# Antibody Fv design against a Rieske domain-containing protein

The target was a Rieske domain-containing protein, or one domain of it: MSTGHRDVVVAGLADLRERERVVVEVDGLELGVYLHAGEVRAWHNVCPHQGGPVCQGKIMPRTIQPLRDDRKSAGPAFHPADRNIVCPWHGFEFDILTGRHPAHSGVGLRPIPVRVEGDEVIVTI

Its site combined an acidic strand edge, hydrophobic patches and neighbouring loops.

The starting binder was an antibody Fv: VH: EVQLVESGGGLVQPGGSLRLSCATSGYNISLSHIHWMRQAPGKGLEWVAGIHPDYDIKSYADSVKGRFTISVDKSKNTLYLQMNSLRAEDTAVYYCARISYVFNIITGRNGSVWGQGTLVTVSS VL: DIQMTQSPSSLSASVGDRVTITCRASQDVSSLLNWYQQKPGKAPKLLIYYADKLQSGVPSRFSGSGSGTDYTLTISSLQPEDFATYYCQQLWSSPLTFGAGTKVEIK

This is the structural model for those sequences.
Amino acid sequence: MSTGHRDVVVAGLADLRERERVVVEVDGLELGVYLHAGEVRAWHNVCPHQGGPVCQGKIMPRTIQPLRDDRKSAGPAFHPADRNIVCPWHGFEFDILTGRHPAHSGVGLRPIPVRVEGDEVIVTI
Amino acid sequence: EVQLVESGGGLVQPGGSLRLSCATSGYNISLSHIHWMRQAPGKGLEWVAGIHPDYDIKSYADSVKGRFTISVDKSKNTLYLQMNSLRAEDTAVYYCARISYVFNIITGRNGSVWGQGTLVTVSS
Amino acid sequence: DIQMTQSPSSLSASVGDRVTITCRASQDVSSLLNWYQQKPGKAPKLLIYYADKLQSGVPSRFSGSGSGTDYTLTISSLQPEDFATYYCQQLWSSPLTFGAGTKVEIK
């Protein structure tokens, strides 16, 4: 049932703020740690599609279709804050904060518990 | 620290079967991709198959699809390659390998590790 | 499948020479590429990962460079222990294909 857990410092918060993400391995587990919109997330570096190194993919704005007051499309645009992680293998996209694929319910990145204590970014594995 | 040791190679006739094992230690086999590579005598390296045990994602080279099966026994930390319908061109040294994309912050190095290989000879 | 065209297939060089080995991928592999050294009867040894990252314990005379489809392994001053066969491997997608190898021989 429960496995042993341990906390590992994987980055400094100031460093993570500057770099936006850090991708590393800890005890056989490859993971990406992200800071976005003041929130910290950690994800497995495995794309659920076919196992590609998702955390080494680009971070791109989410595409949206805004509506005008008359409810007609104003054309495609980028969400001002939302960001997706784009897997390098086949271009699958996942919301950086939720880990979910925007079009496919139930498809998502596997989370790793993460927290900040002072300047330390800590994952539980 | 991390070690991979292959076994199960030998001489087999065409059409025969063999099962290779790769015993792993020093990490949890479930957490990352692990692969079989091979090298025919005097030839280059060839990727054969890969598995991510936690995700149950498996892939195979076209040359072995339908004949070889990759699997993991998580309780034994052991990778397997079941090889059926063997052909002369399957003759090679077979390596298991953990392949890592990134830096390991605990060890200070990339976590990729190869075994020393086991020889499979398919000959009548 | 991504083809990796490695060149040259072999070369002869003297100790102290600068050696350059190239790999060209049939499509963009986004620096997901390893370089290995292999001596007869031994498993491959990782030299360079992610195109240009030097593995711990590998001498600094080895370096990797490139992006997109074109990648290079450089040995800045060849040493006697560097006579071996070198392989690139792309990690962009299955199958995780290798170059055909470059045999480096002493002149």

All structures were computed, and every outcome came from a predicted interface rather than a measurement. H: and L: mark the binder's heavy and light chains, each numbered sequentially, and target residues have no prefix. Each round modified the incumbent, the best design so far, which only an improvement displaced.

## H:V102I and H:I106R

The predicted interaction was essentially unaffected by H:V102I with H:I106R. In CDR-H3, H:I102 kept valine's packing on V23, V24, E25 and E30. H:R106 traded V26 packing for a salt bridge with D27 but lay near the like-charged R6, so gains and costs may have cancelled.

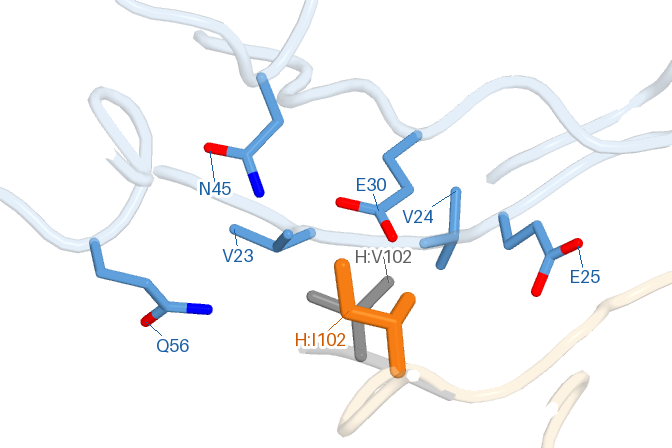
H:V102I beside V23, V24, E25 and E30, with the old side chain gray, the new one orange and target residues blue. Only one of the repeated predictions is pictured each time, with dashes for its possible hydrogen bonds; the text counts only contacts that most of the models share.

## H:I57P and H:S100D

Given H:I57P and H:S100D, binding was expected to fall far short of the incumbent's. H:I57 in CDR-H2 had rested against Q50 and G51, and H:S100 in CDR-H3 had hydrogen-bonded to E25 and E30. The variant could not be placed reliably. Aspartate may have repelled the glutamates, or proline distorted its loop.

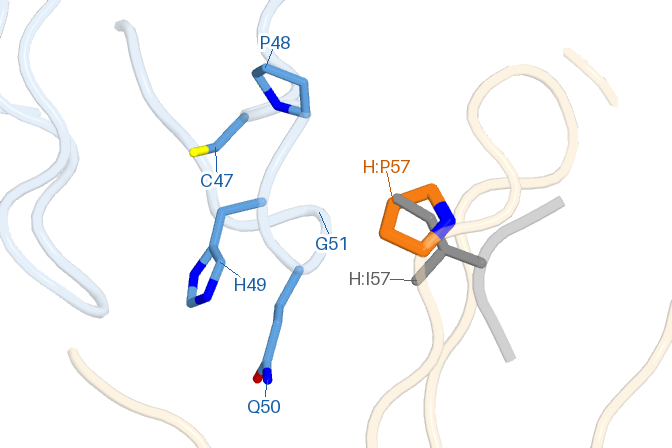
H:I57P near Q50 and G51.

## H:I57E and L:S94D

H:I57E with L:S94D greatly diminished modelled binding. No dependable complex emerged, but both replacements put charge beside uncharged surfaces: Q50 and G51 for H:I57, and W89 for L:S94 in CDR-L3. Stripping water from either carboxylate could have been costly.

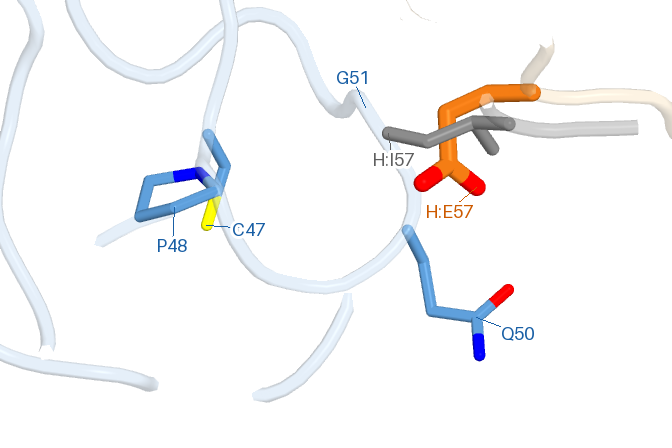
H:I57E near P48, Q50 and G51.

## H:I106F and L:L91M

Computed binding for H:I106F with L:L91M was about unaltered. Phenylalanine reached beyond V26 to R6 and V8, without evident benefit. L:M91 kept the hydrogen bond to W89, as suited a contact made through the backbone.

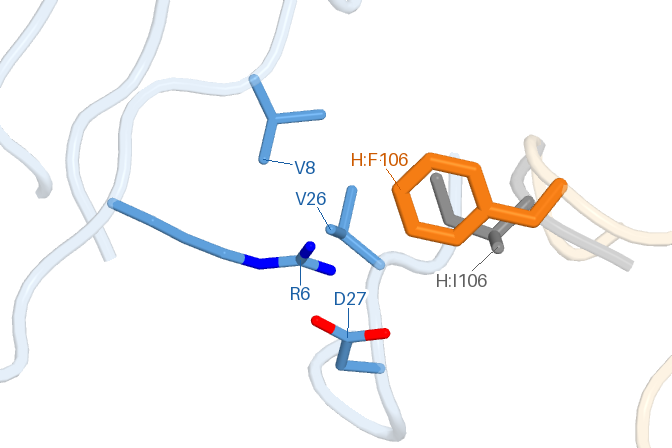
H:I106F with R6, V8 and V26.

## H:D54Q and H:G111Y

The predicted effect of H:D54Q with H:G111Y on binding was strongly negative. H:D54 in CDR-H2 had only grazed R110, as H:G111 in CDR-H3 had E25. These contacts did not explain the loss, and the new arrangement was uncertain. Tyrosine may have crowded a position suited to glycine.

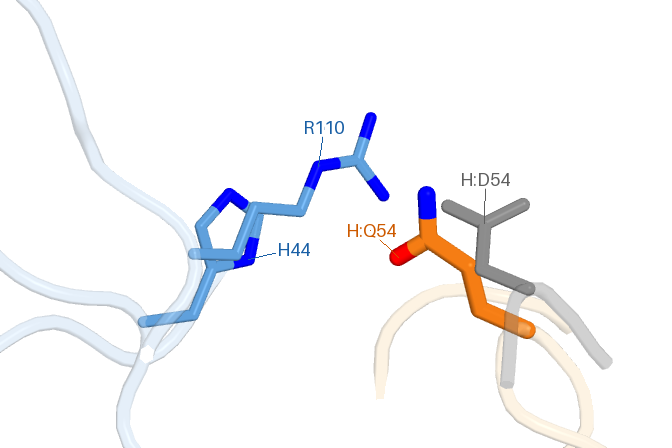
H:D54Q near H44 and R110.

## H:Y101R and L:S94P

After H:Y101R and L:S94P, the Fv was predicted to bind tighter and became the incumbent. H:R101 kept tyrosine's P53 packing and backbone hydrogen bond to E30, but lost the bond to Q56. L:P94 settled against W89, which serine had only brushed. Elsewhere, H:S32 gained a hydrogen bond to G28 and H:H33 lost one to G51. Positive charge near E30 or proline against the indole ring could have helped.

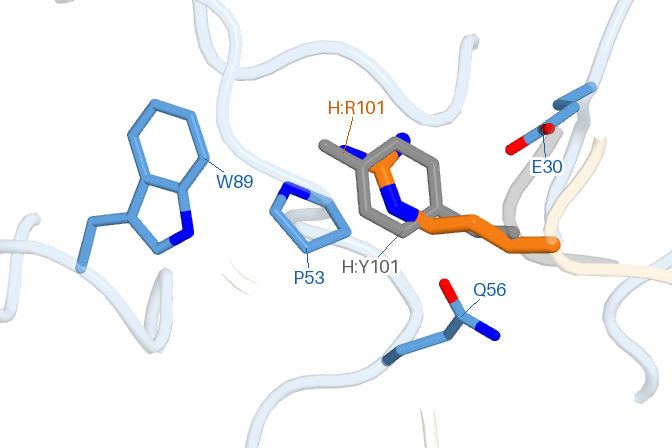
H:Y101R with E30, P53 and Q56.

## H:I99V and L:P94Y

The modelled interaction hardly changed with H:I99V and L:P94Y. Shortening H:I99 in CDR-H3 removed only a marginal contact with E30. Tyrosine lay against W89 as proline had, suggesting that either ring could serve.

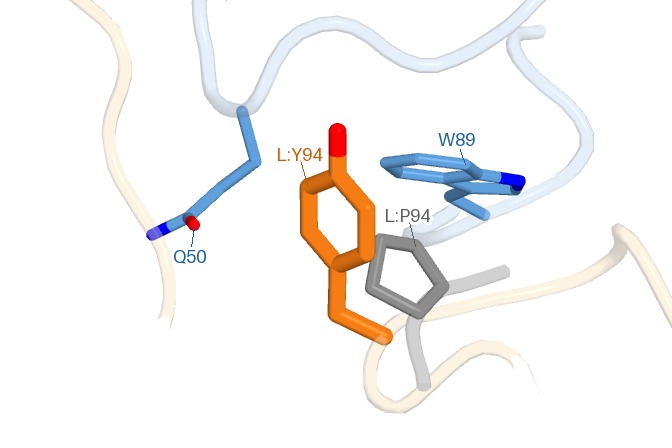
L:P94Y near Q50 and W89.

## H:I106L and L:S93M

Given H:I106L and L:S93M, the variant was expected to roughly equal the incumbent in binding. Leucine added V8 to the V26 contact, and methionine met W89 as serine had. Their neighbours H:I105 and L:W92 lost packing on V24 and W89 respectively, perhaps offsetting any gain.

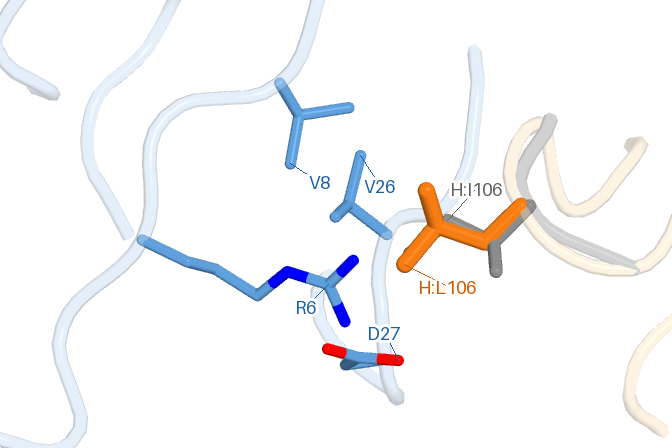
H:I106L with V8 and V26.

## H:S32T and H:G111F

H:S32T with H:G111F diminished predicted binding. In CDR-H1, threonine touched G28 but lacked serine's hydrogen bond to its backbone. H:F111 pressed an aromatic ring against the charged E25. Both aromatic replacements of H:G111 thus accompanied losses, although neither was tested alone.

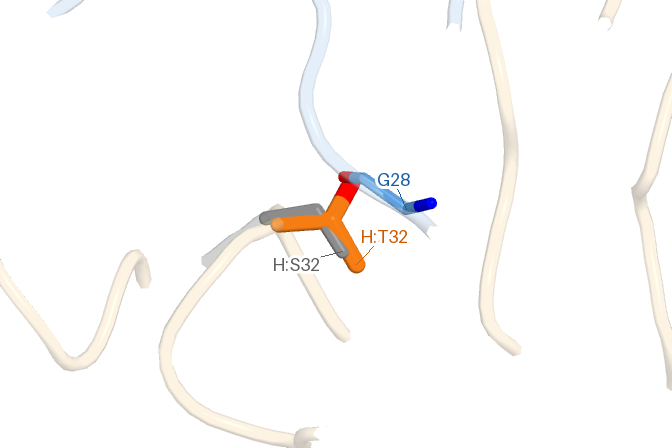
H:S32T beside G28.

## H:I106L and L:P94A

Computed binding for H:I106L with L:P94A stayed about level. Leucine reached V8 and D27 as well as V26, while alanine gave up most of proline's contact with W89. The two changes may have balanced.

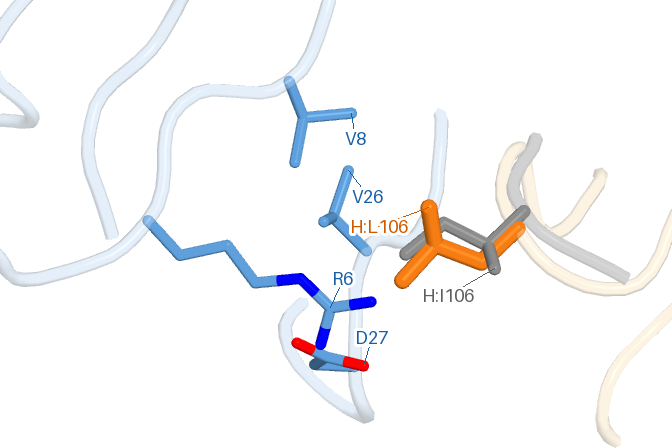
H:I106L with V8, V26 and D27.

## H:Y55E and H:S100P

The expected effect of H:Y55E with H:S100P on binding was negative. In CDR-H2, tyrosine had covered V46 and R110 and hydrogen-bonded to the latter; glutamate instead touched H44 and formed a salt bridge with R110. Proline could not donate serine's hydrogen bond to E25, and H:N104 lost its own. The new ion pair apparently did not repay these losses.

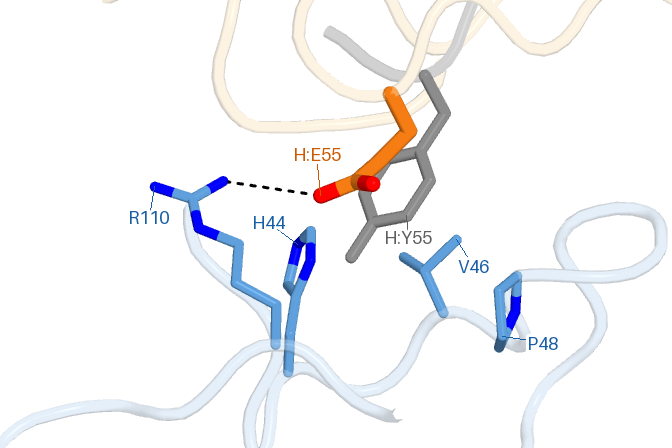
H:Y55E with H44, V46 and R110.

## H:R98Y and H:R101Y

After H:R98Y and H:R101Y, the Fv was predicted to bind far more loosely. No trustworthy pose resulted. CDR-H3 lost two positive charges, including the one pairing H:R98 with E25. Since the starting design had accommodated H:Y101, losing that salt bridge was the likelier cause.

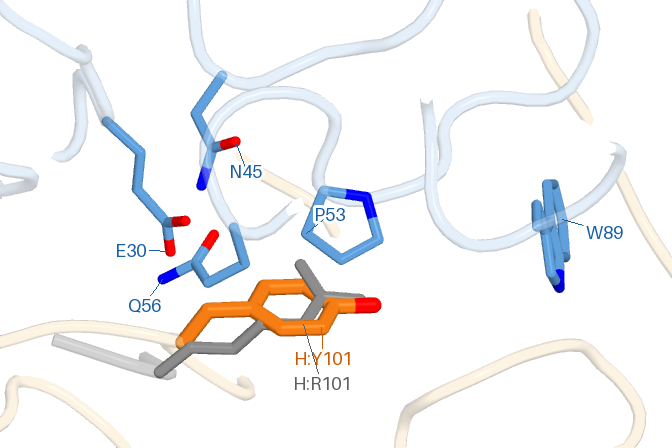
H:R101Y near E30, P53 and Q56.

## H:Y55K and H:R101K

The computed interaction suffered greatly with H:Y55K and H:R101K, and the new contacts could not be assigned. H:K55 replaced a ring lying on V46 and R110 with a charge that might repel R110. H:K101 kept arginine's charge but may have fitted P53 less well.

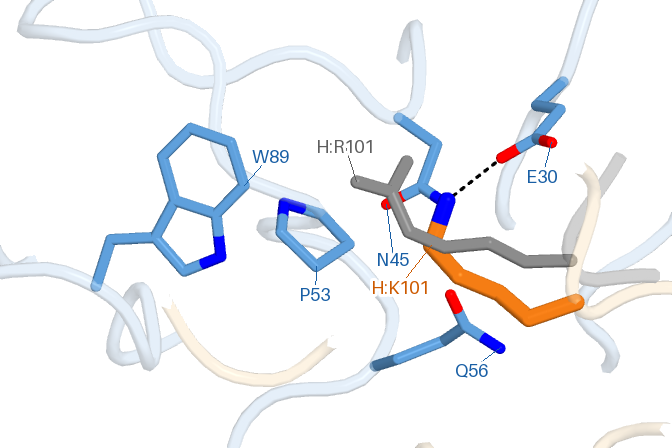
H:R101K near E30, P53 and Q56.

## H:H33W and H:I106L

Given H:H33W and H:I106L, the variant was expected to surpass the incumbent in binding, and both were carried forward. In CDR-H1, tryptophan lay against G51 and hydrogen-bonded to its backbone, where histidine had scarcely reached. Leucine again added V8 to V26. Because H:I106L had appeared in two neutral pairs, tryptophan was the more plausible contributor, though it was not isolated.

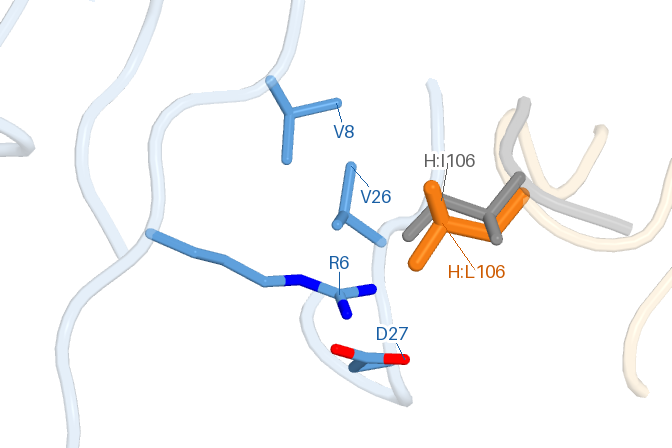
H:I106L with R6, V8 and V26.

## H:G26Q and L:W92L

H:G26Q with L:W92L enhanced modelled binding, giving a new incumbent. Neither H:G26 nor H:Q26 in CDR-H1 made steady target contact. L:L92 lost the backbone hydrogen bond to W89 but nestled against both P88 and W89, while H:R101 and L:L32 gained contacts with Q56. The smaller side chain may have let the loops seat more closely.

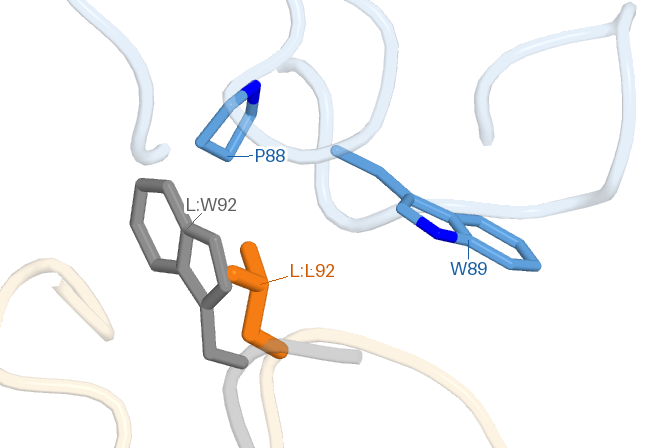
L:W92L beside P88 and W89.

## H:L31Y and L:L92W

Weaker binding was computed for H:L31Y with L:L92W. In CDR-H1, tyrosine turned glancing contacts with G28 and L29 into packing. The restored L:W92 regained its backbone hydrogen bond but lost leucine's packing on W89, which may have mattered more.

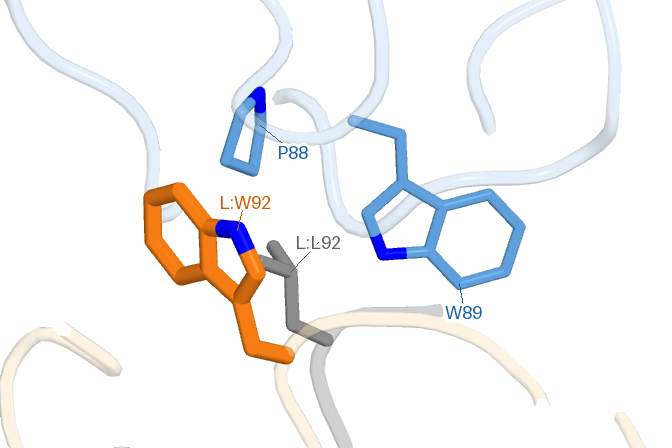
L:L92W beside P88 and W89.

## L:L92W and L:S93M

The predicted effect of L:L92W with L:S93M on binding was negative. Tryptophan again exchanged W89 packing for a backbone hydrogen bond, and H:R101 lost its bond to Q56. Methionine kept serine's W89 contact and had earlier been tolerated, pointing toward L:W92 as the liability.

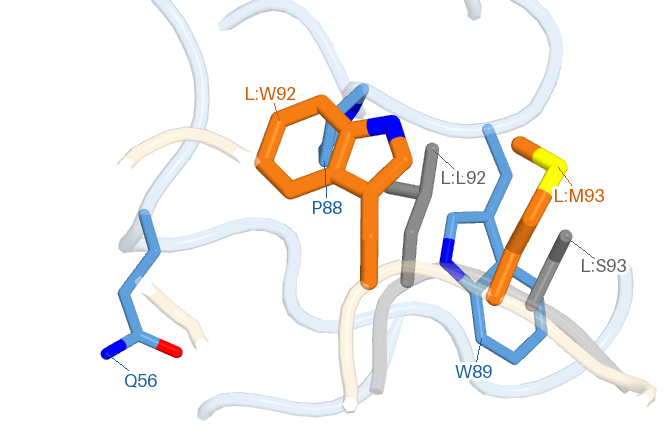
L:L92W and L:S93M with Q56, P88 and W89.

## The resulting design

The best design came from the H:G26Q and L:W92L round and also carried H:H33W, H:Y101R, H:I106L and L:S94P. It had a confidently modelled interface and was predicted to bind far better than the start.

Its sequence was: VH: EVQLVESGGGLVQPGGSLRLSCATSQYNISLSWIHWMRQAPGKGLEWVAGIHPDYDIKSYADSVKGRFTISVDKSKNTLYLQMNSLRAEDTAVYYCARISRVFNILTGRNGSVWGQGTLVTVSS VL: DIQMTQSPSSLSASVGDRVTITCRASQDVSSLLNWYQQKPGKAPKLLIYYADKLQSGVPSRFSGSGSGTDYTLTISSLQPEDFATYYCQQLLSPPLTFGAGTKVEIK

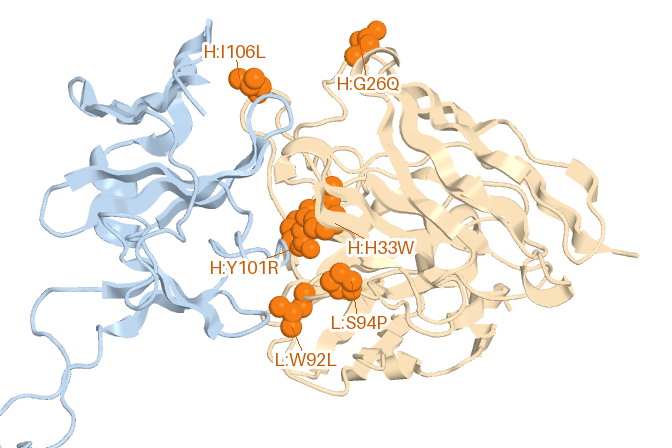
The final complex, with the target pale blue, the binder pale orange and side chains differing from the start as orange spheres.

## What the predictions favored

The predictions favored a CDR-H3 that complemented E25 and E30. H:R98 supplied a salt bridge, H:S100 and H:N104 supplied hydrogen bonds, and H:R101 added positive charge nearby. H:F103 and H:I105 paired with the backbone of E25, while hydrophobic H:V102 and H:L106 covered V23, V24 and V26. The H:L106 position tolerated varied side chains.

Around this core, the preferred design placed H:W33 on G51, H:Y55 on V46 and R110, and H:I57 on Q50, with compact nonpolar L:L92 and L:P94 at the P88–W89 patch.

Because replacements came in pairs, the warnings were tentative. The predictions argued against removing H:R98, putting charge at H:Y55, introducing acids or proline at H:I57 or H:S100, making H:G111 aromatic, placing an acid beside W89, or returning L:L92 to tryptophan.